The target is the nickel uptake substrate-specific transmembrane region from Calycomorphotria hydatis.

Target sequence: MILAHSIVCLSAISGCSQQETFLVVPVSGKVLLDGKPLSNMTVYFNPKEFVEEDSVVAGWPSSGTTDEEGKYVLMVARKGGGRGAMPGTHRVTITDNTVDVDKPSRVPERQLQGLEFVVPPDGTESADFFLTSKK

Starting minibinder: MSEYKERLRKEYVDYMYAYFYNELGGPNLSEEEKLKKIEKLLSDPDKNKKFAKKHFNDETAEHLLNIVKKLLR

Predicted starting complex, target first:
Amino acid sequence: MILAHSIVCLSAISGCSQQETFLVVPVSGKVLLDGKPLSNMTVYFNPKEFVEEDSVVAGWPSSGTTDEEGKYVLMVARKGGGRGAMPGTHRVTITDNTVDVDKPSRVPERQLQGLEFVVPPDGTESADFFLTSKK
Amino acid sequence: MSEYKERLRKEYVDYMYAYFYNELGGPNLSEEEKLKKIEKLLSDPDKNKKFAKKHFNDETAEHLLNIVKKLLR
């Protein structure tokens, strides 16, 4: 006598849209210039840990643009990507979106490159960048 | 001016390189092939717009469109 019962099954039938997601954690912060909020800056986090050889699934970069309070929230750049960034070390680039052919950067160019940030495993709301106009 | 445009170009390449590396074969696609595909997008605003809107989130796509617009001015 066997109780071969079906089980609760999974109603696998729902045609749910199974979207592959990268492992990301929430990341946000501020960009300040001389202690004051700096708006319209795009902050770009590019994972340094994704490797050139046999990366199985390389990390996607994340970016966000600062609001009028200088605050930004990272979103994975890929369509359908979630809010946040992958944990680990990132190369960070910040772009002053107000720069144009006749508008110079509000921040010395060298401060906007060469930055790094280590995203902690649980994310952070304090990925802050403190820039200065002094030479 | 050319230093600003060089930086914009580098930023564009970084976004597109991540896409091509993650989605189009990773280590199996040579660096030269990746850069050639990126250059085609960089030089053609209509192709860039179509590609960016298809593969990137809305905010990033608009940013990529603006980069190309500025580079071609």

All structures and binding outcomes here are computed predictions, not measurements.

Step 1 mutates His63 to Arg in the starting design, which is the parent sequence until a better variant replaces it. His63, in the binder's fourth helix, rests against target Thr42. Which word fits the variant's predicted binding: stronger or weaker?

Result: Weaker. Arg63 still touches target Thr42 and adds hydrogen bonds to Thr42 and Asn97, but binder Glu11 loses its bond to target Thr95. The new bonds may not repay that loss and the cost of ordering a long side chain.

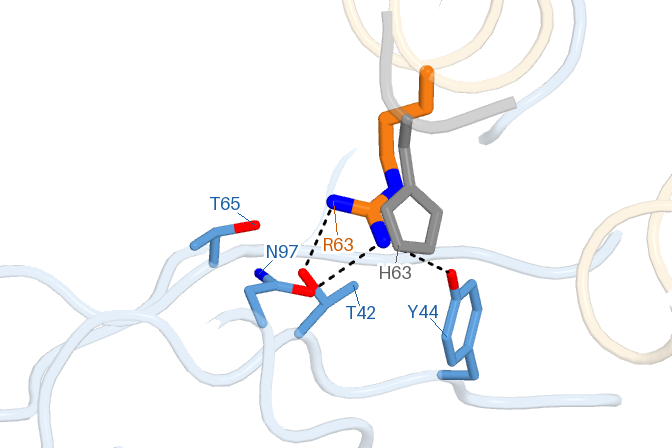
His63 to Arg, with the old side chain in gray, the new one in orange, and target Thr42, Tyr44, Thr65 and Asn97 in blue. The close-ups each come from a single predicted structure, whose polar contacts are dashed; the text follows the consensus of the predictions, so the two can differ.

Step 2 mutates Asn57 to Leu. This binder loop residue hydrogen-bonds to the backbone of target Val76 and lies against Ala77, with which it shares a backbone-to-backbone hydrogen bond. Is the mutation predicted to harm binding?

Result: Yes, it is likely very harmful. No reliable bound structure emerges, possibly because leucine lacks the amide that engages the target's backbone.

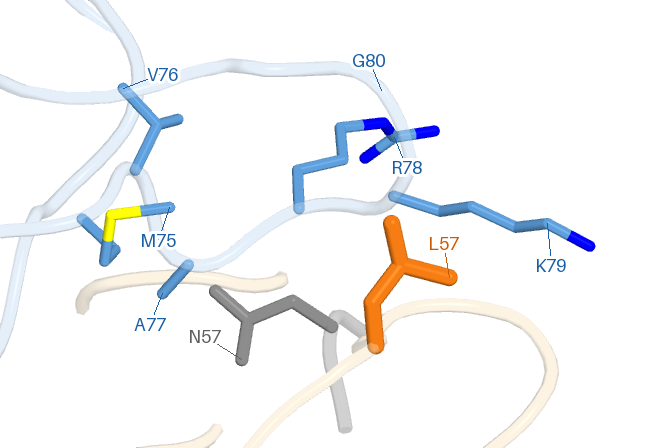
Asn57 to Leu, with target Met75 through Gly80.

Step 3 mutates Glu31 to Lys in the binder's second helix, where the glutamate has no lasting contact with the target. Does this improve predicted binding?

Result: No, it makes it worse. Lys31 only grazes target Asp54, while binder Arg7 loses touch with target Gln113, and binder Asn22 with target Ala58. The contacts do not show how the charge reversal would cause these losses.

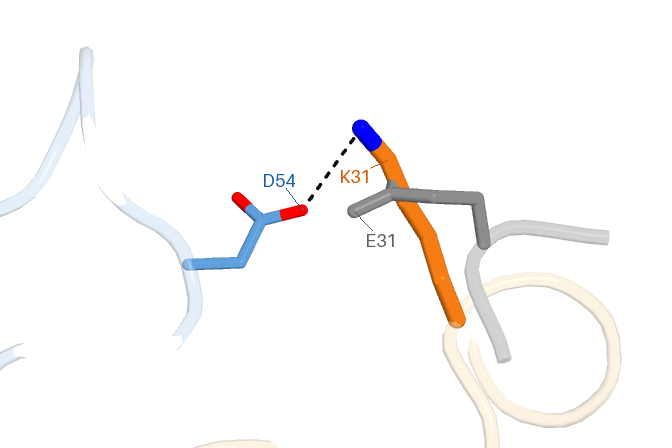
Glu31 to Lys, with target Asp54.

Step 4 mutates Asn57 to Trp, replacing the binder loop residue bonded to target Val76 and Ala77. Statement: this would impair modelled recognition of the target. True?

Result: True, and severely. The binder cannot be placed with confidence. A bulky indole probably cannot reproduce the close backbone bonding of a small amide.

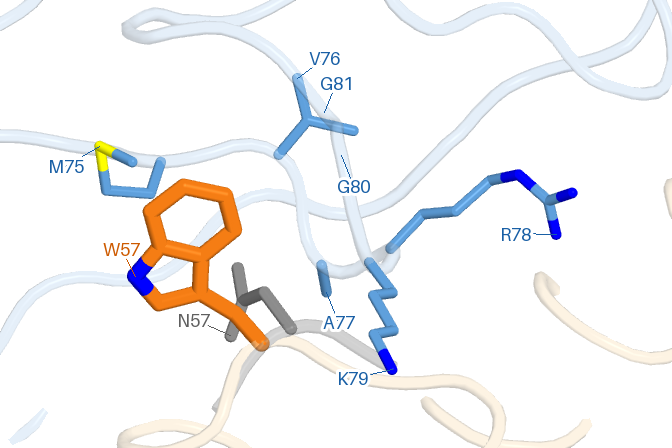
Asn57 to Trp, with target Met75 through Gly81.

Step 5 combines Asn22 to Phe with His63 to Arg. Asn22, in the binder's first helix, touches target Ala58 and Trp60 and hydrogen-bonds to the Gly59 backbone, while binder His63 meets target Thr42. Is the variant a predicted improvement over the parent sequence?

Result: No, it is a large setback. There is no dependable complex from which to read contacts. Losing the bond to target Gly59 may add to the penalty seen with Arg63 alone.

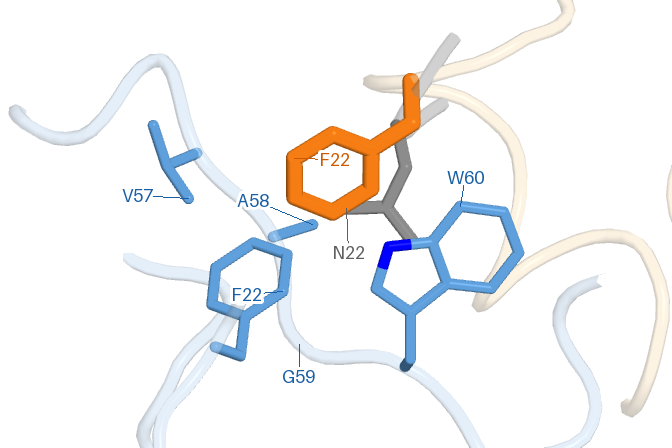
Asn22 to Phe, with the target's own Phe22 and Val57 through Trp60.

Step 6 mutates Tyr15 to Asn. From the binder's first helix, Tyr15 presses against target Tyr44 and Ala77 and hydrogen-bonds to Ser63. With this as the only difference, would computed binding remain the same?

Result: No, it would fall sharply. Asn15 keeps only the contact with target Tyr44, and smaller gains and losses appear elsewhere. Asparagine seems too short to span the patch that the aromatic ring and its hydroxyl cover.

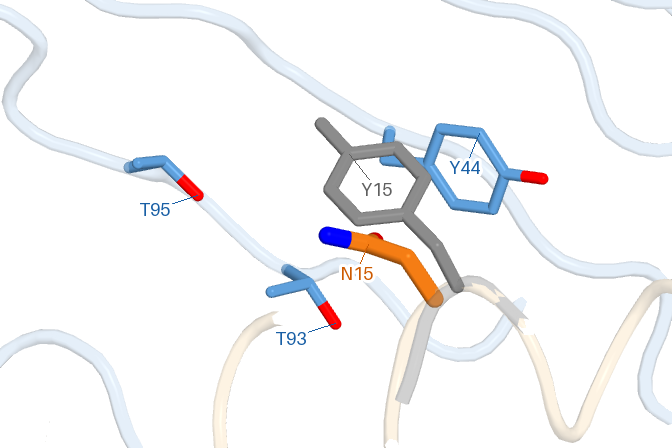
Tyr15 to Asn, with the old binder laid onto the new pose beside target Tyr44, Thr93 and Thr95.

Step 7 pairs Asn22 to Phe with Asp46 to Glu. Binder Asn22 engages target Ala58 through Trp60, whereas Asp46, in the binder's third helix, has no regular target partner. Is predicted binding stronger or weaker?

Result: Weaker. The new phenylalanine touches target Gly59 and Trp60 without the hydrogen bond, and binder Phe56 loses contact with Trp60. Glu46 gains no partner, so position 22 is the likelier cause, though it is not isolated.

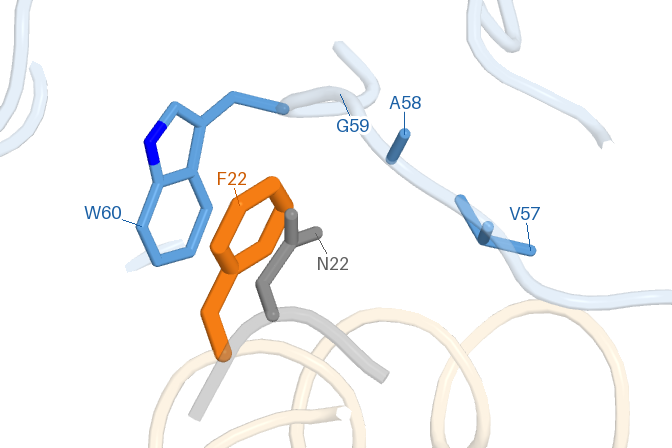
Asn22 to Phe, with target Val57, Ala58, Gly59 and Trp60.

Step 8 mutates Glu11 to Ile and His55 to Tyr. Glu11, in the binder's first helix, hydrogen-bonds to target Thr95, and His55, in its third, bonds backbone to backbone with target Lys79. Is the pair expected to harm binding?

Result: No, it is likely beneficial, and this variant becomes the parent sequence. Ile11 nestles against target Tyr44 and Thr93, and Tyr55 keeps the backbone bond. Binder Tyr4 gains contacts with target Asp96 and Glu109, binder Ala18 replaces Tyr19 against target Trp60, and binder Asn57 loses its packing with target Ala77. A branched nonpolar residue plausibly suits the ring and methyl group facing position 11, but neither mutation is tested alone.

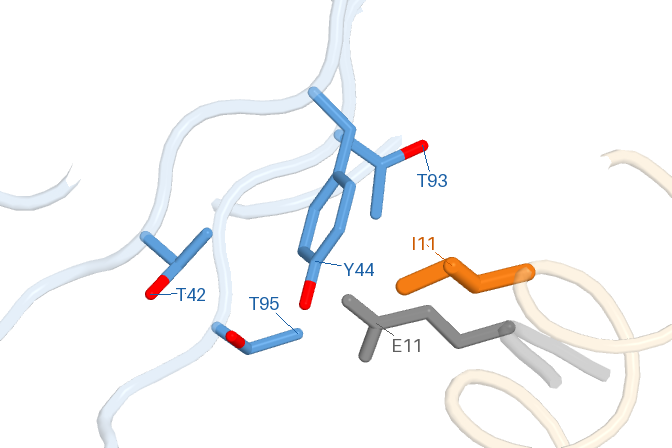
Glu11 to Ile, with target Thr42, Tyr44, Thr93 and Thr95.

Step 9 mutates Phe20 to Tyr and Lys54 to Glu. Phe20, in the binder's first helix, makes no consistent target contact, and Lys54, in its third, just brushes target Lys79. Does the pair improve modelled binding?

Result: No, it makes it much worse. Tyr20 finds no partner, and Glu54 only brushes target Lys79, forming no salt bridge despite their opposite charges. The contacts leave the drop unexplained.

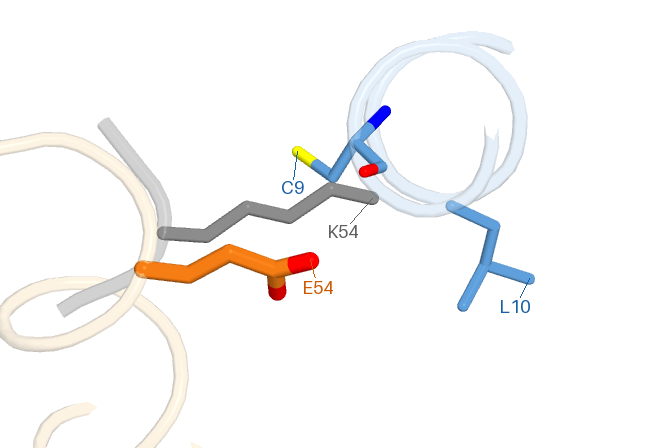
Lys54 to Glu, with the old binder laid onto the new pose and target Cys9 and Leu10 drawn.

Step 10 mutates Glu3 to Ala near the start of the binder's first helix. In the parent sequence, Glu3 hydrogen-bonds to target Gln113. Statement: this would impair predicted recognition. True?

Result: Not true; recognition is expected to improve, and the variant becomes the parent sequence. Ala3 has no stable target contact, but binder Asn57 gains a hydrogen bond to the backbone of target Ala77. Alanine may favor the helix, though the contacts do not explain the distant gain.

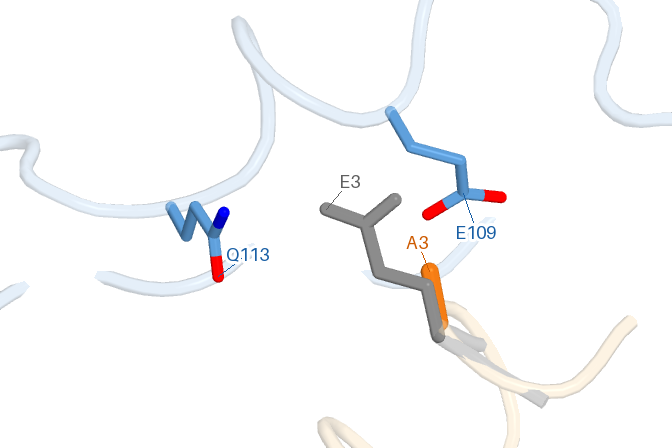
Glu3 to Ala, with target Glu109 and Gln113.

Step 11 applies Asn57 to Leu to this parent sequence, in which the asparagine side chain bonds to the backbones of both target Val76 and Ala77. Is the variant an improvement in computed binding?

Result: No, it is far poorer. Again no trustworthy complex appears, which suggests that the binder's loop still depends on the amide.

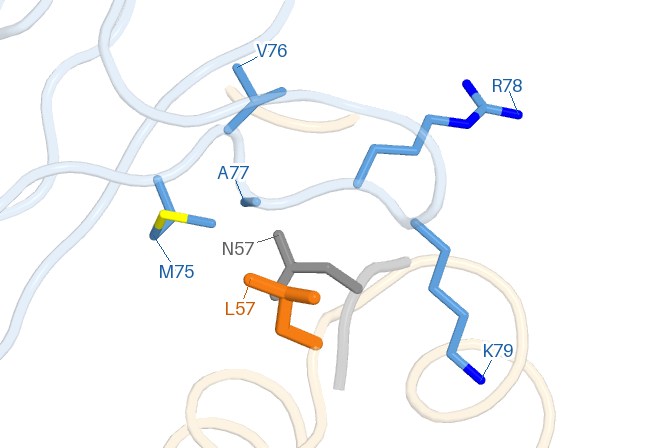
Asn57 to Leu, with target Met75 through Lys79.

Step 12 joins Lys10 to Met with Asn57 to Leu. Lys10, in the binder's first helix, sits near the similarly charged target Arg91, and binder Asn57 bonds to target Val76 and Ala77. With only these differences, would predicted binding remain the same?

Result: No, it would decrease greatly. The binder's placement is uncertain. Leu57 alone does comparable damage, so little can be inferred about Met10.

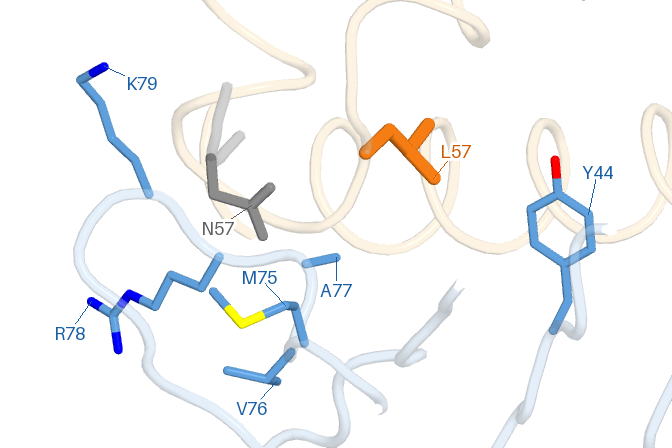
Asn57 to Leu, with the variant laid onto the earlier design's pose beside target Tyr44 and Met75 through Lys79.

Step 13 combines Asn22 to Phe with Asn57 to Leu. The first asparagine bonds to the target backbone at Gly59, the second at Val76 and Ala77. Pick the word for the modelled binding: stronger or weaker?

Result: Weaker, by a wide margin. No convincing bound arrangement is found. Both amides are gone, although losing Asn57 could account for this by itself.

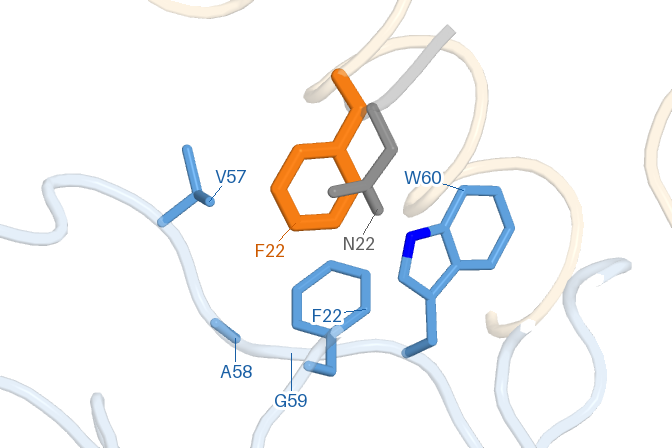
Asn22 to Phe, with target Phe22 and Val57 through Trp60.

Step 14 brings Asn22 to Phe and His63 to Arg into the current parent sequence. Binder Asn22 meets target Ala58 through Trp60, and binder His63 now bonds to target Thr65 as well as touching Thr42. Is the pair predicted to harm binding?

Result: Yes, it is likely very harmful. Binder Phe22 lies against target Val57, Gly59 and Trp60, while binder Arg63 touches target Thr42, Ser63 and Gly64 and hydrogen-bonds to Ser63 and Thr65. These contacts apparently do not offset the lost Gly59 bond and the cost of fitting larger side chains.

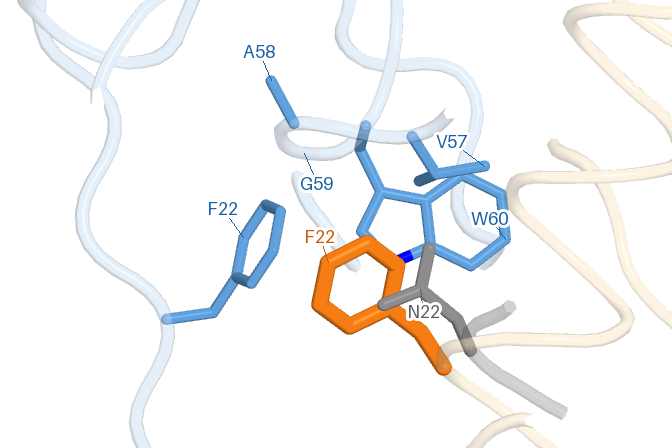
Asn22 to Phe, shown with target Phe22, Val57, Ala58, Gly59 and Trp60.

Step 15 mutates Lys10 to Met alone, replacing the binder's positive charge near target Arg91. Does this improve predicted binding?

Result: No, it makes it worse. Met10 scarcely reaches target Arg91 and Thr93. Binder Arg7 gains contact with target Thr93, but binder Asn22 loses target Ala58, and binder Asn57 loses its side-chain bond to target Ala77. Those losses may outweigh any relief of repulsion.

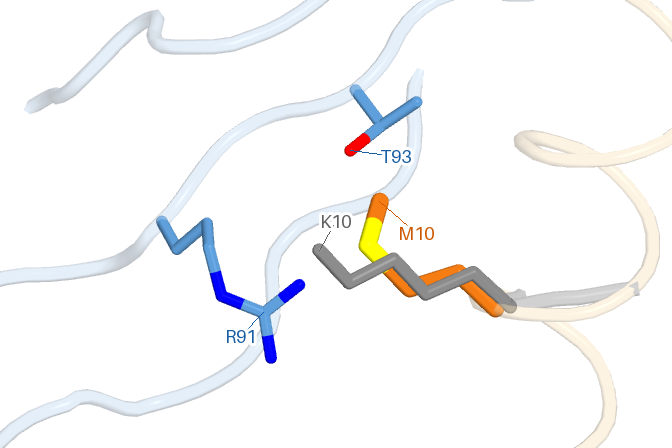
Lys10 to Met, with target Arg91 and Thr93.

Step 16 mutates Arg7 to Val and Asn22 to Asp. Arg7, in the binder's first helix, forms a salt bridge with target Glu109, bonds to the Ile94 backbone and leans on Leu112 and Gln113. Binder Asn22 engages target Ala58 through Trp60. Statement: the pair would impair computed recognition. True?

Result: True, and greatly. Val7 touches only target Gln113, Asp22 hardly meets target Trp60, and binder His63 loses its bond to target Thr65. Valine lacks arginine's reach and charge, and aspartate lacks the neutral amide, so either could be responsible.

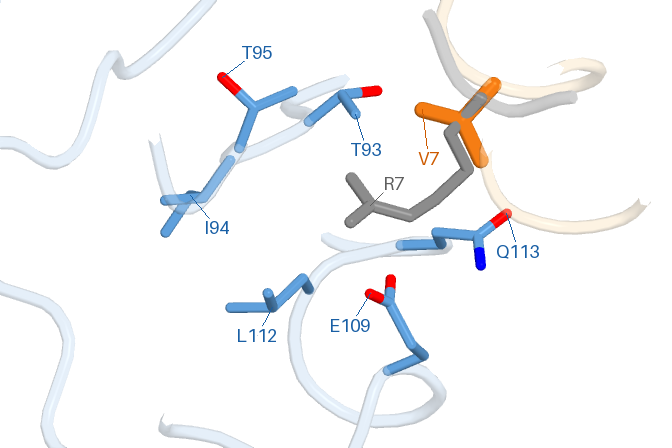
Arg7 to Val, with target Thr93, Ile94, Thr95, Glu109, Leu112 and Gln113.

The best design overall comes from step 10. It carries Glu3 to Ala, Glu11 to Ile and His55 to Tyr, and is predicted to bind far better than the starting minibinder, with a confidently modelled interface.

Final sequence: MSAYKERLRKIYVDYMYAYFYNELGGPNLSEEEKLKKIEKLLSDPDKNKKFAKKYFNDETAEHLLNIVKKLLR

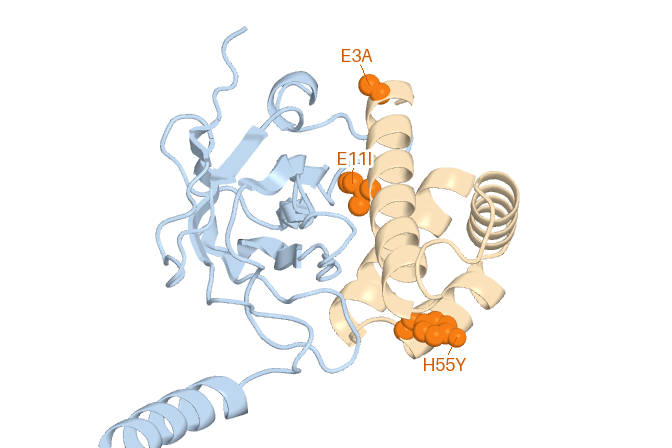
The whole final complex, with the target in pale blue, the binder in pale orange and the side chains that differ from the start as orange spheres.

For this target, the predictions most clearly favor asparagine at binder position 57, bonded to the backbone of target Val76 and Ala77, and tyrosine at binder position 15, spanning target Tyr44, Ser63 and Ala77. They also prefer a small alanine to glutamate at binder position 3. Paired mutations give less direct support to the neutral amide of binder Asn22 at target Gly59, the long, positive binder Arg7 at target Glu109, and the nonpolar binder Ile11 against target Tyr44 and Thr93, accompanied by binder Tyr55.

The predictions disfavor hydrophobic replacements for the binder's Asn22 and Asn57, along with arginine at 63, methionine at 10, lysine at 31, and Tyr20 together with Glu54. On the whole, they favor preserving the hydrogen bonds to the target's backbone over adding contacts with larger side chains.